# Fitting an antibody Fv to a Streptomyces ANTAR domain-containing protein

An arginine sits near the end of one helix of this target, an ANTAR domain-containing protein from an unclassified Streptomyces, directly ahead of a cluster of aspartates. The site spans that charged stretch, the following loop and a neighbouring helical face. All structures and outcomes here were computed with a structural model, so they are plausible predictions that no experiment has checked.

Target sequence: MTAALGARLDQTRAELAAVKTSLADLKEAHRAATLNEAITALDKWTDRPHLAPGLHLAIGVLTSLRDDLDPPTPDHERHTT

Starting Fv: VH: EVQLQQSGAELVKPGASVKLSCTASGFTFTKPYMHWVKQRPEQGLEWIGRINAKTGNTKYDPKFQGKATITADTSSNTAYLQLSSLTSEDTAVYYCARKGSKMYWGQGTTLTVSS VL: DIVLTQSQKFMSTSVGDRVSVTCKASQNVTYSLAWYQQKPGQSPKALIYSIYLLHSGVPDRFTGSGSGTDFTLTISNVQSEDLAEYFCQQSERGVWTFGGGTKLEIK

Folding the sequences together gives this model.
Amino acid sequence: MTAALGARLDQTRAELAAVKTSLADLKEAHRAATLNEAITALDKWTDRPHLAPGLHLAIGVLTSLRDDLDPPTPDHERHTT
Amino acid sequence: EVQLQQSGAELVKPGASVKLSCTASGFTFTKPYMHWVKQRPEQGLEWIGRINAKTGNTKYDPKFQGKATITADTSSNTAYLQLSSLTSEDTAVYYCARKGSKMYWGQGTTLTVSS
Amino acid sequence: DIVLTQSQKFMSTSVGDRVSVTCKASQNVTYSLAWYQQKPGQSPKALIYSIYLLHSGVPDRFTGSGSGTDFTLTISNVQSEDLAEYFCQQSERGVWTFGGGTKLEIK
């Protein structure tokens, strides 16, 4: 009975850790989507020659931020050292 | 001012493993990622993978899954590329690269795998 | 994965000419496309990032253009020191891929 409760507790902890990892992955994906929306919004104005140089620079900053995000993994196991 | 210094040339036999290093100097980079790139004359530049030195997270090109292992030691500002089960296809120049205020590249390490 | 194709492996030109190196992506690339120059025995040197933006210290005779899947590096007023191999590179979603390269020869 005590051993069975310990096993259930260990499984619950593992499930909680998996949920926390999934939530972190979702937060990273949401940040990437938000940055893409901002890039797309700015891109609509780049056909105006007097705005284009400044917009390209701003978009360059946003794409650097987007590409620096740690993208989610497709499985539950993380690659670490 | 800022440099990525790679370890020296390696001559190794097939089936062995090798560990290449890349040390950042000059100042601490603001970006945590270190990338590794393979170059062969007829194959061009091939991205191997990257490490987030802060978290230890790695990402690899599928071609290098199981072949390459990227690690980092933040205390020495050094990243490592380990290549296992070496074959003649692993003969190449290997570069490290890191994004900072600009894109920094190491000088390259020549690996020769020969019987 | 995004595949980058540089359809011309070799190009020849003359000093003073205008030359364009092309790169085609298998999928849309949203701004994270770069161009590199590599001379024999040297590490790659970054020329252009985010399709259009020139790296510090790179001459303005190098320009980047394109969108979606079609990208171009243009070298105006080609100089003898532009003898090199040119690569496109994409870095979307933290994954890098490189084009196969285009070797520029100067007559």

Numbering runs sequentially along each chain and follows no antibody scheme. In the starting model, the light chain lay across the helices, reaching target Ile39, Asp43, His56, Leu57, Ile59, Arg66 and Asp67, while the heavy chain met target Ser64, Asp68 and Asp70. Each mutant was compared with its parent, the best design up to that point.

## The acidic loop and the helical face

Heavy-chain Asn52Tyr underperformed the parent in silico. This CDR-H2 asparagine had only grazed target Asp70, and the tyrosine mutant could not be placed reliably on the target. The ring may have been too large for the space beside the loop, though the contacts did not establish that.

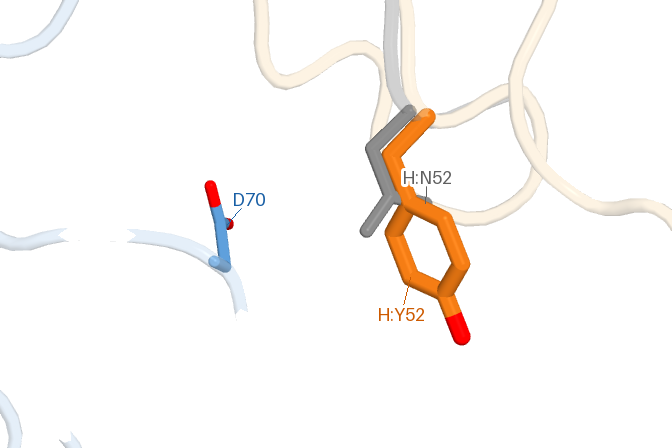
Heavy-chain Asn52Tyr is overlaid on the parent's pose near target Asp70, with the old side chain gray, the new one orange and the target blue. Dashes in these pictures mark polar contacts in a single prediction; the discussion ignores those that don't recur across predictions.

Light-chain Tyr31Asp/Leu53Ile was predicted to impair binding severely. In CDR-L1, Tyr31 had rested against target Ile39, Asp43 and Ile59 and hydrogen-bonded to Asp43, while Leu53 in CDR-L2 had leaned on target His56 and Leu57. The mutant had no dependable pose. Removing a ring from a hydrophobic patch and setting a carboxylate beside another is a likely cause, but the replacements were not tested separately.

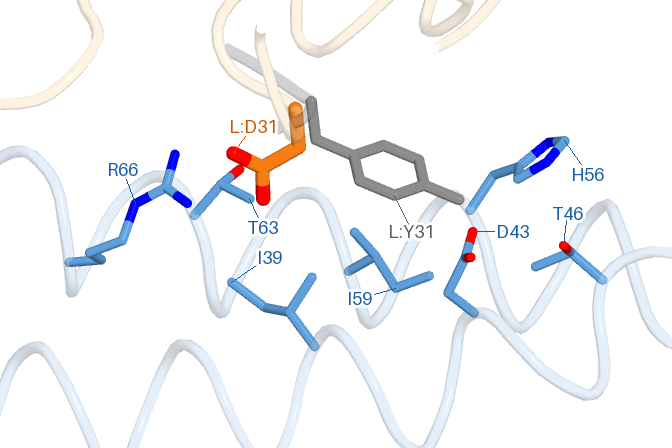
Light-chain Tyr31Asp is overlaid on the parent's pose among target Ile39, Asp43 and Ile59.

Light-chain Arg93Tyr, in CDR-L3, came out ahead in the prediction and became the parent. The arginine had merely brushed target Asp67. The tyrosine lay against target Arg66, hydrogen-bonded to Asn36 and bonded through its backbone to Asp67. As the pose shifted, light-chain Thr30 gained a hydrogen bond to target Arg66 and light-chain Gly94 a backbone-to-backbone bond with Asp67, while heavy-chain Lys31 lost its packing against target Asp68. An aromatic ring probably suited the target's arginine better than another positive charge had.

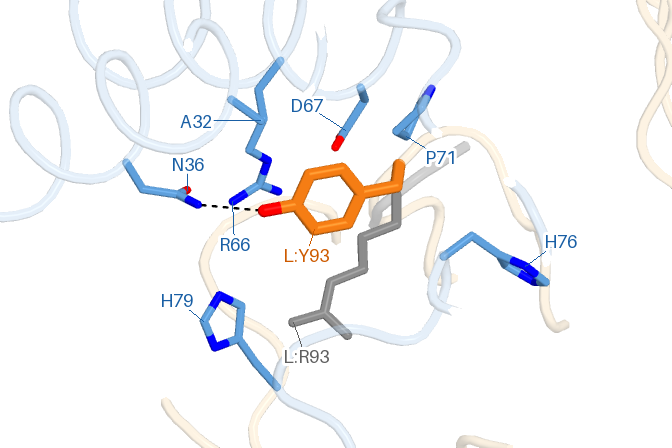
Light-chain Arg93Tyr is shown with target Asn36, Arg66 and Asp67.

## Along the helix from target His56 to Asp68

Heavy-chain Lys99Arg/light-chain Leu54Arg was predicted to be neutral and was not kept. In CDR-H3, arginine preserved the lysine's salt bridge to target Asp68, and the hydrogen bond to Ser64 now went to that residue's backbone. Light-chain position 54 made no lasting contact in either form. Either basic side chain seemed able to serve the aspartate.

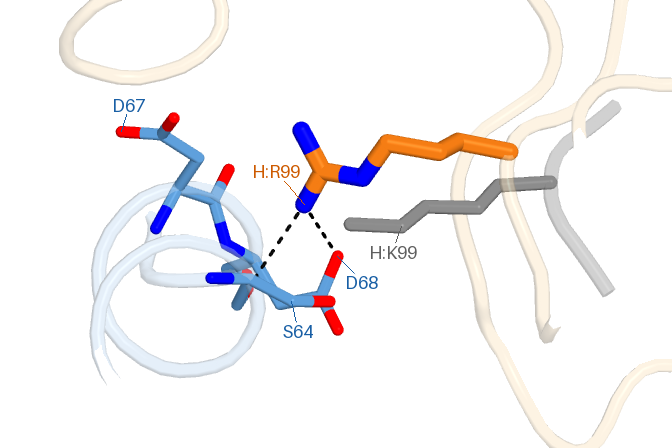
Heavy-chain Lys99Arg is shown beside target Ser64, Asp67 and Asp68.

Light-chain Ser50Arg/Tyr52Arg, both in CDR-L2, came out far behind in the prediction. Ser50 had sat just within reach of target Gly60 and Thr63, and Tyr52 had packed against His56. The model found no convincing placement for the mutant. Long, charged side chains may have been hard to fit so close to the helix, although neither could be blamed alone.

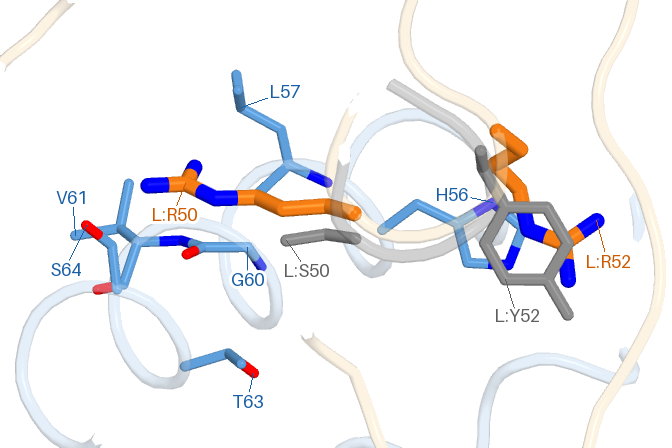
Light-chain Ser50Arg/Tyr52Arg is overlaid on the parent's pose near target His56, Gly60 and Thr63.

Heavy-chain Tyr33Asn/light-chain Glu92Leu outperformed the parent in silico, and both replacements were carried forward. In CDR-H1, Tyr33 had packed against target Asp68 and hydrogen-bonded to its backbone, whereas asparagine only skimmed Asp67 and Asp68. In CDR-L3, Glu92 had begun with a salt bridge to target Arg66 but hardly reached it in this parent, and leucine packed against it instead. That packing may have outweighed the lost tyrosine contacts, or the smaller asparagine may itself have helped.

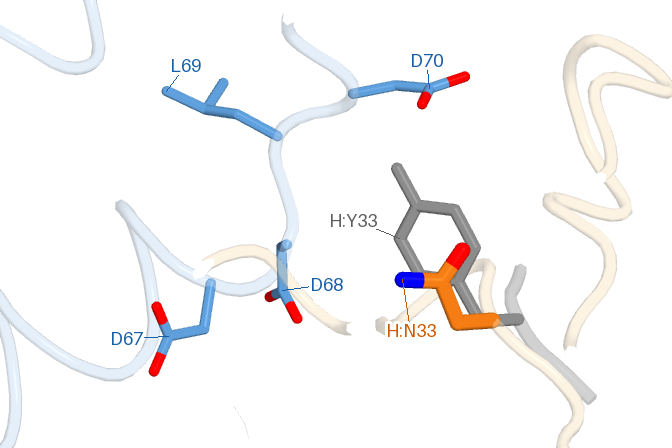
Heavy-chain Tyr33Asn is shown with target Asp67, Asp68, Leu69 and Asp70.

With light-chain Tyr52Phe, the prediction was essentially unchanged, so the tyrosine stayed. Both rings rested on target His56, suggesting that the hydroxyl added little.

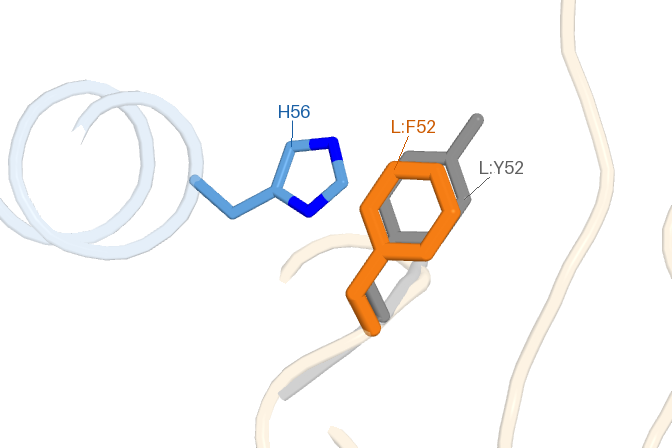
Light-chain Tyr52Phe is shown next to target His56.

Light-chain Ser32Gly was predicted to be deleterious. This CDR-L1 serine had hydrogen-bonded to target Arg66 and Asp67. Glycine made only glancing contact with those residues and Thr63, and the pose moved. The small polar side chain probably helped hold the loop against the helix, and glycine's flexibility may have added to the cost.

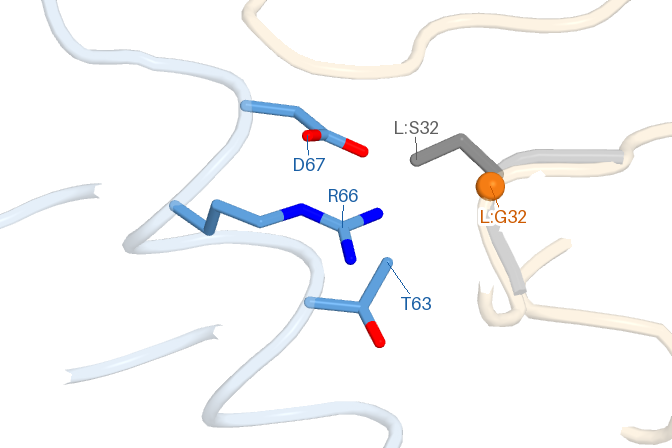
Light-chain Ser32Gly is shown with target Thr63, Arg66 and Asp67.

Light-chain Tyr31Arg underperformed by a wide margin in silico. The arginine formed a salt bridge with target Asp43, hydrogen-bonded to His56 and still touched Ile59, but the tyrosine's packing against Ile39 and Asp43 was gone. Taken with the earlier aspartate mutant, this suggested that the patch favored a ring covering the isoleucines, and that complementary charge was no substitute.

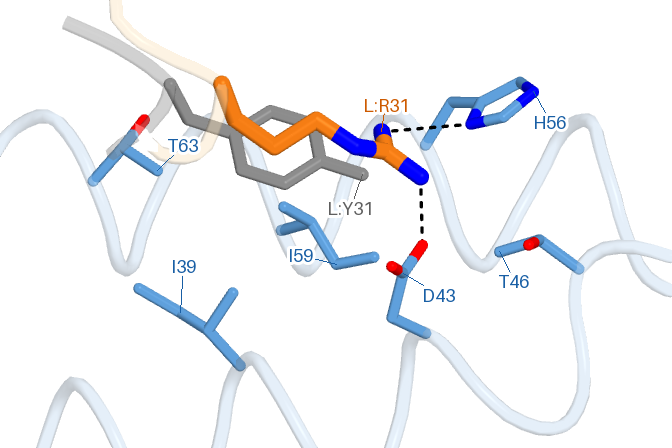
Light-chain Tyr31Arg is shown among target Ile39, Asp43, His56 and Ile59.

## The flanks of the site, at target Pro71 and Leu57

Heavy-chain Arg50Lys/Lys59Leu, in CDR-H2, came out level with the parent in the prediction and was not adopted. Both original residues had formed salt bridges with target Asp70, and Lys59 had also hydrogen-bonded to the backbone of target Pro71. Both new residues packed against the proline instead. Meanwhile, heavy-chain Asn52 and Thr55 picked up hydrogen bonds to target Asp70, with Asn52 also packing there, which may have offset the lost charge pairs.

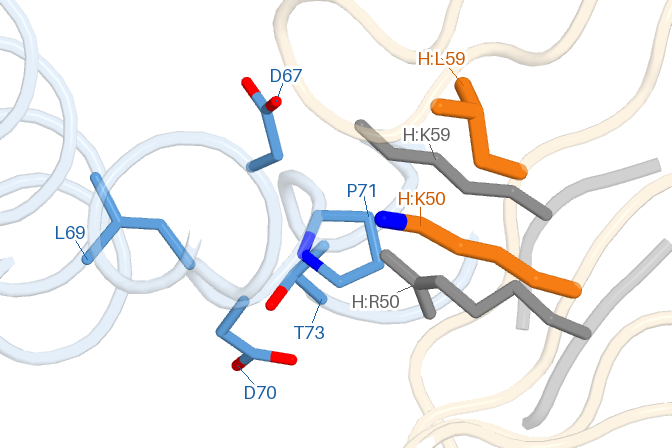
Heavy-chain Arg50Lys/Lys59Leu is shown near target Asp70 and Pro71.

For light-chain Leu53Tyr, the model predicted a large impairment of binding. The leucine had fitted against target His56 and Leu57, and no trustworthy pose emerged with tyrosine. A reasonable inference is that the position lay too near the helix for a bulky ring.

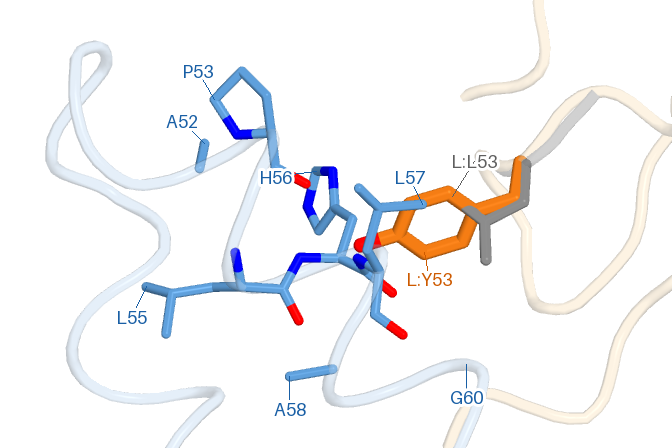
Light-chain Leu53Tyr is overlaid on the parent's pose by target His56, Leu57 and Gly60.

Heavy-chain Lys31Val, in CDR-H1, was predicted to be neutral, and the parent was retained. In that parent, the lysine had hydrogen-bonded to target Ser64 and met Asp68 through packing and a salt bridge. Valine kept only the packing. The polar contacts were perhaps dispensable because heavy-chain Lys99 addressed the same target residues.

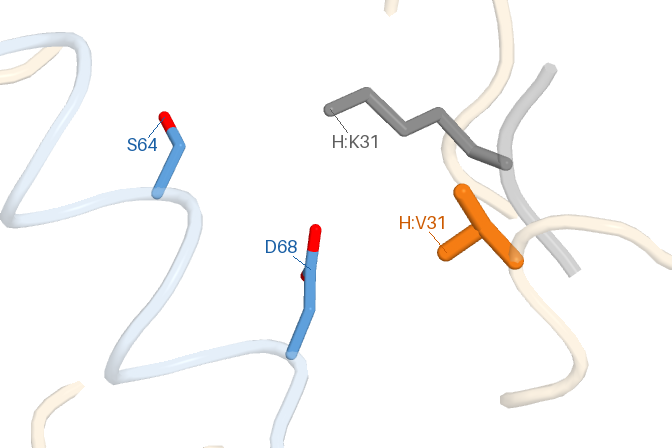
Heavy-chain Lys31Val is shown with target Ser64 and Asp68.

## Around the light-chain loops

Light-chain Gln27Ser made no appreciable difference in silico and was left out. Neither side chain held a steady contact with the target, consistent with this part of CDR-L1 lying outside the working interface.

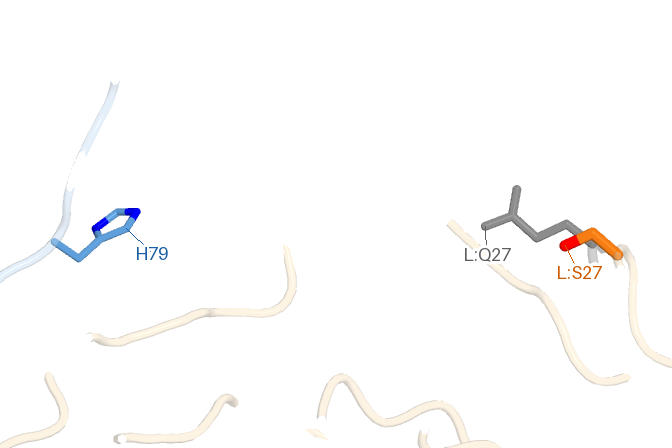
Light-chain Gln27Ser is shown with target His79.

Light-chain Ser50Leu came out behind in the prediction. Leucine packed against target Gly60 and Thr63, which the serine had scarcely reached, but the pose shifted. Heavy-chain Asn52 and Thr55 gained contacts with target Asp70. In exchange, heavy-chain Lys31 lost its salt bridge to target Asp68, heavy-chain Lys99 its hydrogen bond to Ser64, and light-chain Tyr52 its packing on His56. Extra bulk here probably displaced the Fv, which would also fit the earlier mutant with arginine at this position.

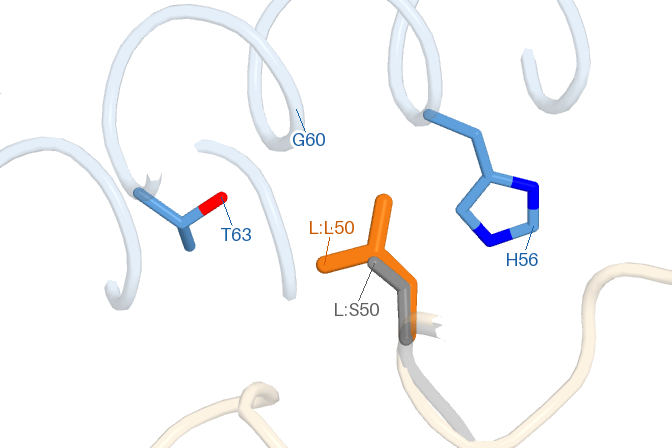
Light-chain Ser50Leu is shown near target His56, Gly60 and Thr63, with the parent overlaid on the mutant's pose.

Light-chain Tyr93Gly was predicted to impair binding. The tyrosine had packed against target Ala32, Arg66 and Pro71 and hydrogen-bonded to Asn36 and Asp67. Glycine made only faint contact with Asp67 and Pro71. Light-chain Gly94 also lost its backbone bond to target Asp67, and a new hydrogen bond from heavy-chain Asn52 to target Asp70 did not compensate. The earlier benefit of tyrosine therefore seemed to involve the side chain itself, beyond the removal of a positive charge.

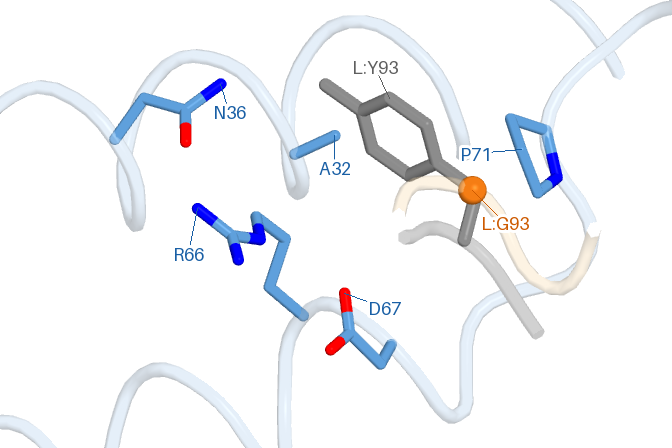
Light-chain Tyr93Gly is shown among target Ala32, Asn36, Arg66, Asp67 and Pro71.

Light-chain Leu53Asn was predicted to be beneficial and was kept. Asparagine maintained the leucine's packing against target His56 and Leu57 and added a hydrogen bond to the His56 backbone. The pose adjusted, giving heavy-chain Thr55 a hydrogen bond to target Asp70, while light-chain Leu92 no longer packed against target Arg66, nor light-chain Tyr93 against target Ala32. Unlike tyrosine, asparagine is close to leucine in size, so it probably supplied a polar contact without crowding the helix.

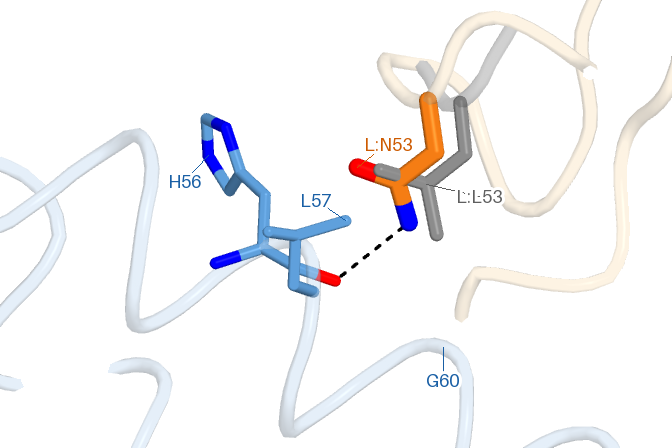
Light-chain Leu53Asn is shown with target His56, Leu57 and Gly60.

## The whole interface

The best design combined heavy-chain Tyr33Asn with light-chain Leu53Asn/Glu92Leu/Arg93Tyr. It far outperformed the starting Fv in silico, although its interface was modelled with only moderate confidence.

Final Fv: VH: EVQLQQSGAELVKPGASVKLSCTASGFTFTKPNMHWVKQRPEQGLEWIGRINAKTGNTKYDPKFQGKATITADTSSNTAYLQLSSLTSEDTAVYYCARKGSKMYWGQGTTLTVSS VL: DIVLTQSQKFMSTSVGDRVSVTCKASQNVTYSLAWYQQKPGQSPKALIYSIYNLHSGVPDRFTGSGSGTDFTLTISNVQSEDLAEYFCQQSLYGVWTFGGGTKLEIK

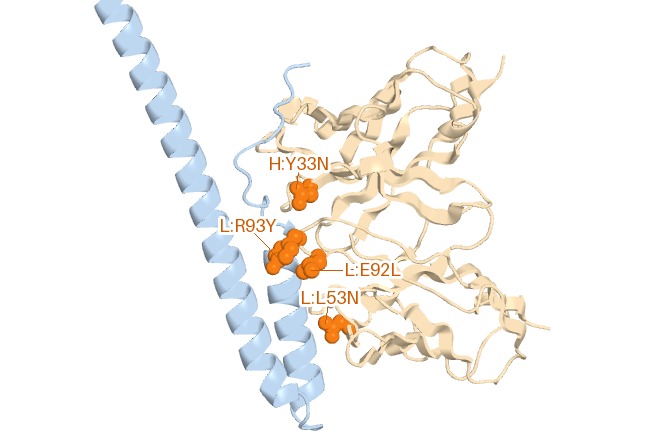
The final complex is shown with the target pale blue, the Fv pale orange and the side chains that differ from the start as orange spheres.

The predictions favored an interface carried largely by the light chain. They preferred tyrosine at light-chain position 31, covering target Ile39 and Ile59 while bonding to Asp43, and at light-chain position 93, lying on target Arg66 while bonding to Asn36. Close to the helix, they favored compact polar residues: light-chain Ser32 at target Arg66 and Asp67, light-chain Ser50 opposite target Gly60, and light-chain Asn53 at the target His56 backbone. Either tyrosine or phenylalanine served at light-chain position 52.

The heavy chain was more forgiving. It met target Asp68 and Asp70 with basic residues and hydrogen-bond donors, and some salt bridges could be traded away at no predicted cost while other partners remained. The predictions argued against bulk at light-chain positions 50 and 53 or heavy-chain position 52, charge in place of light-chain Tyr31, and glycine at light-chain positions 32 and 93.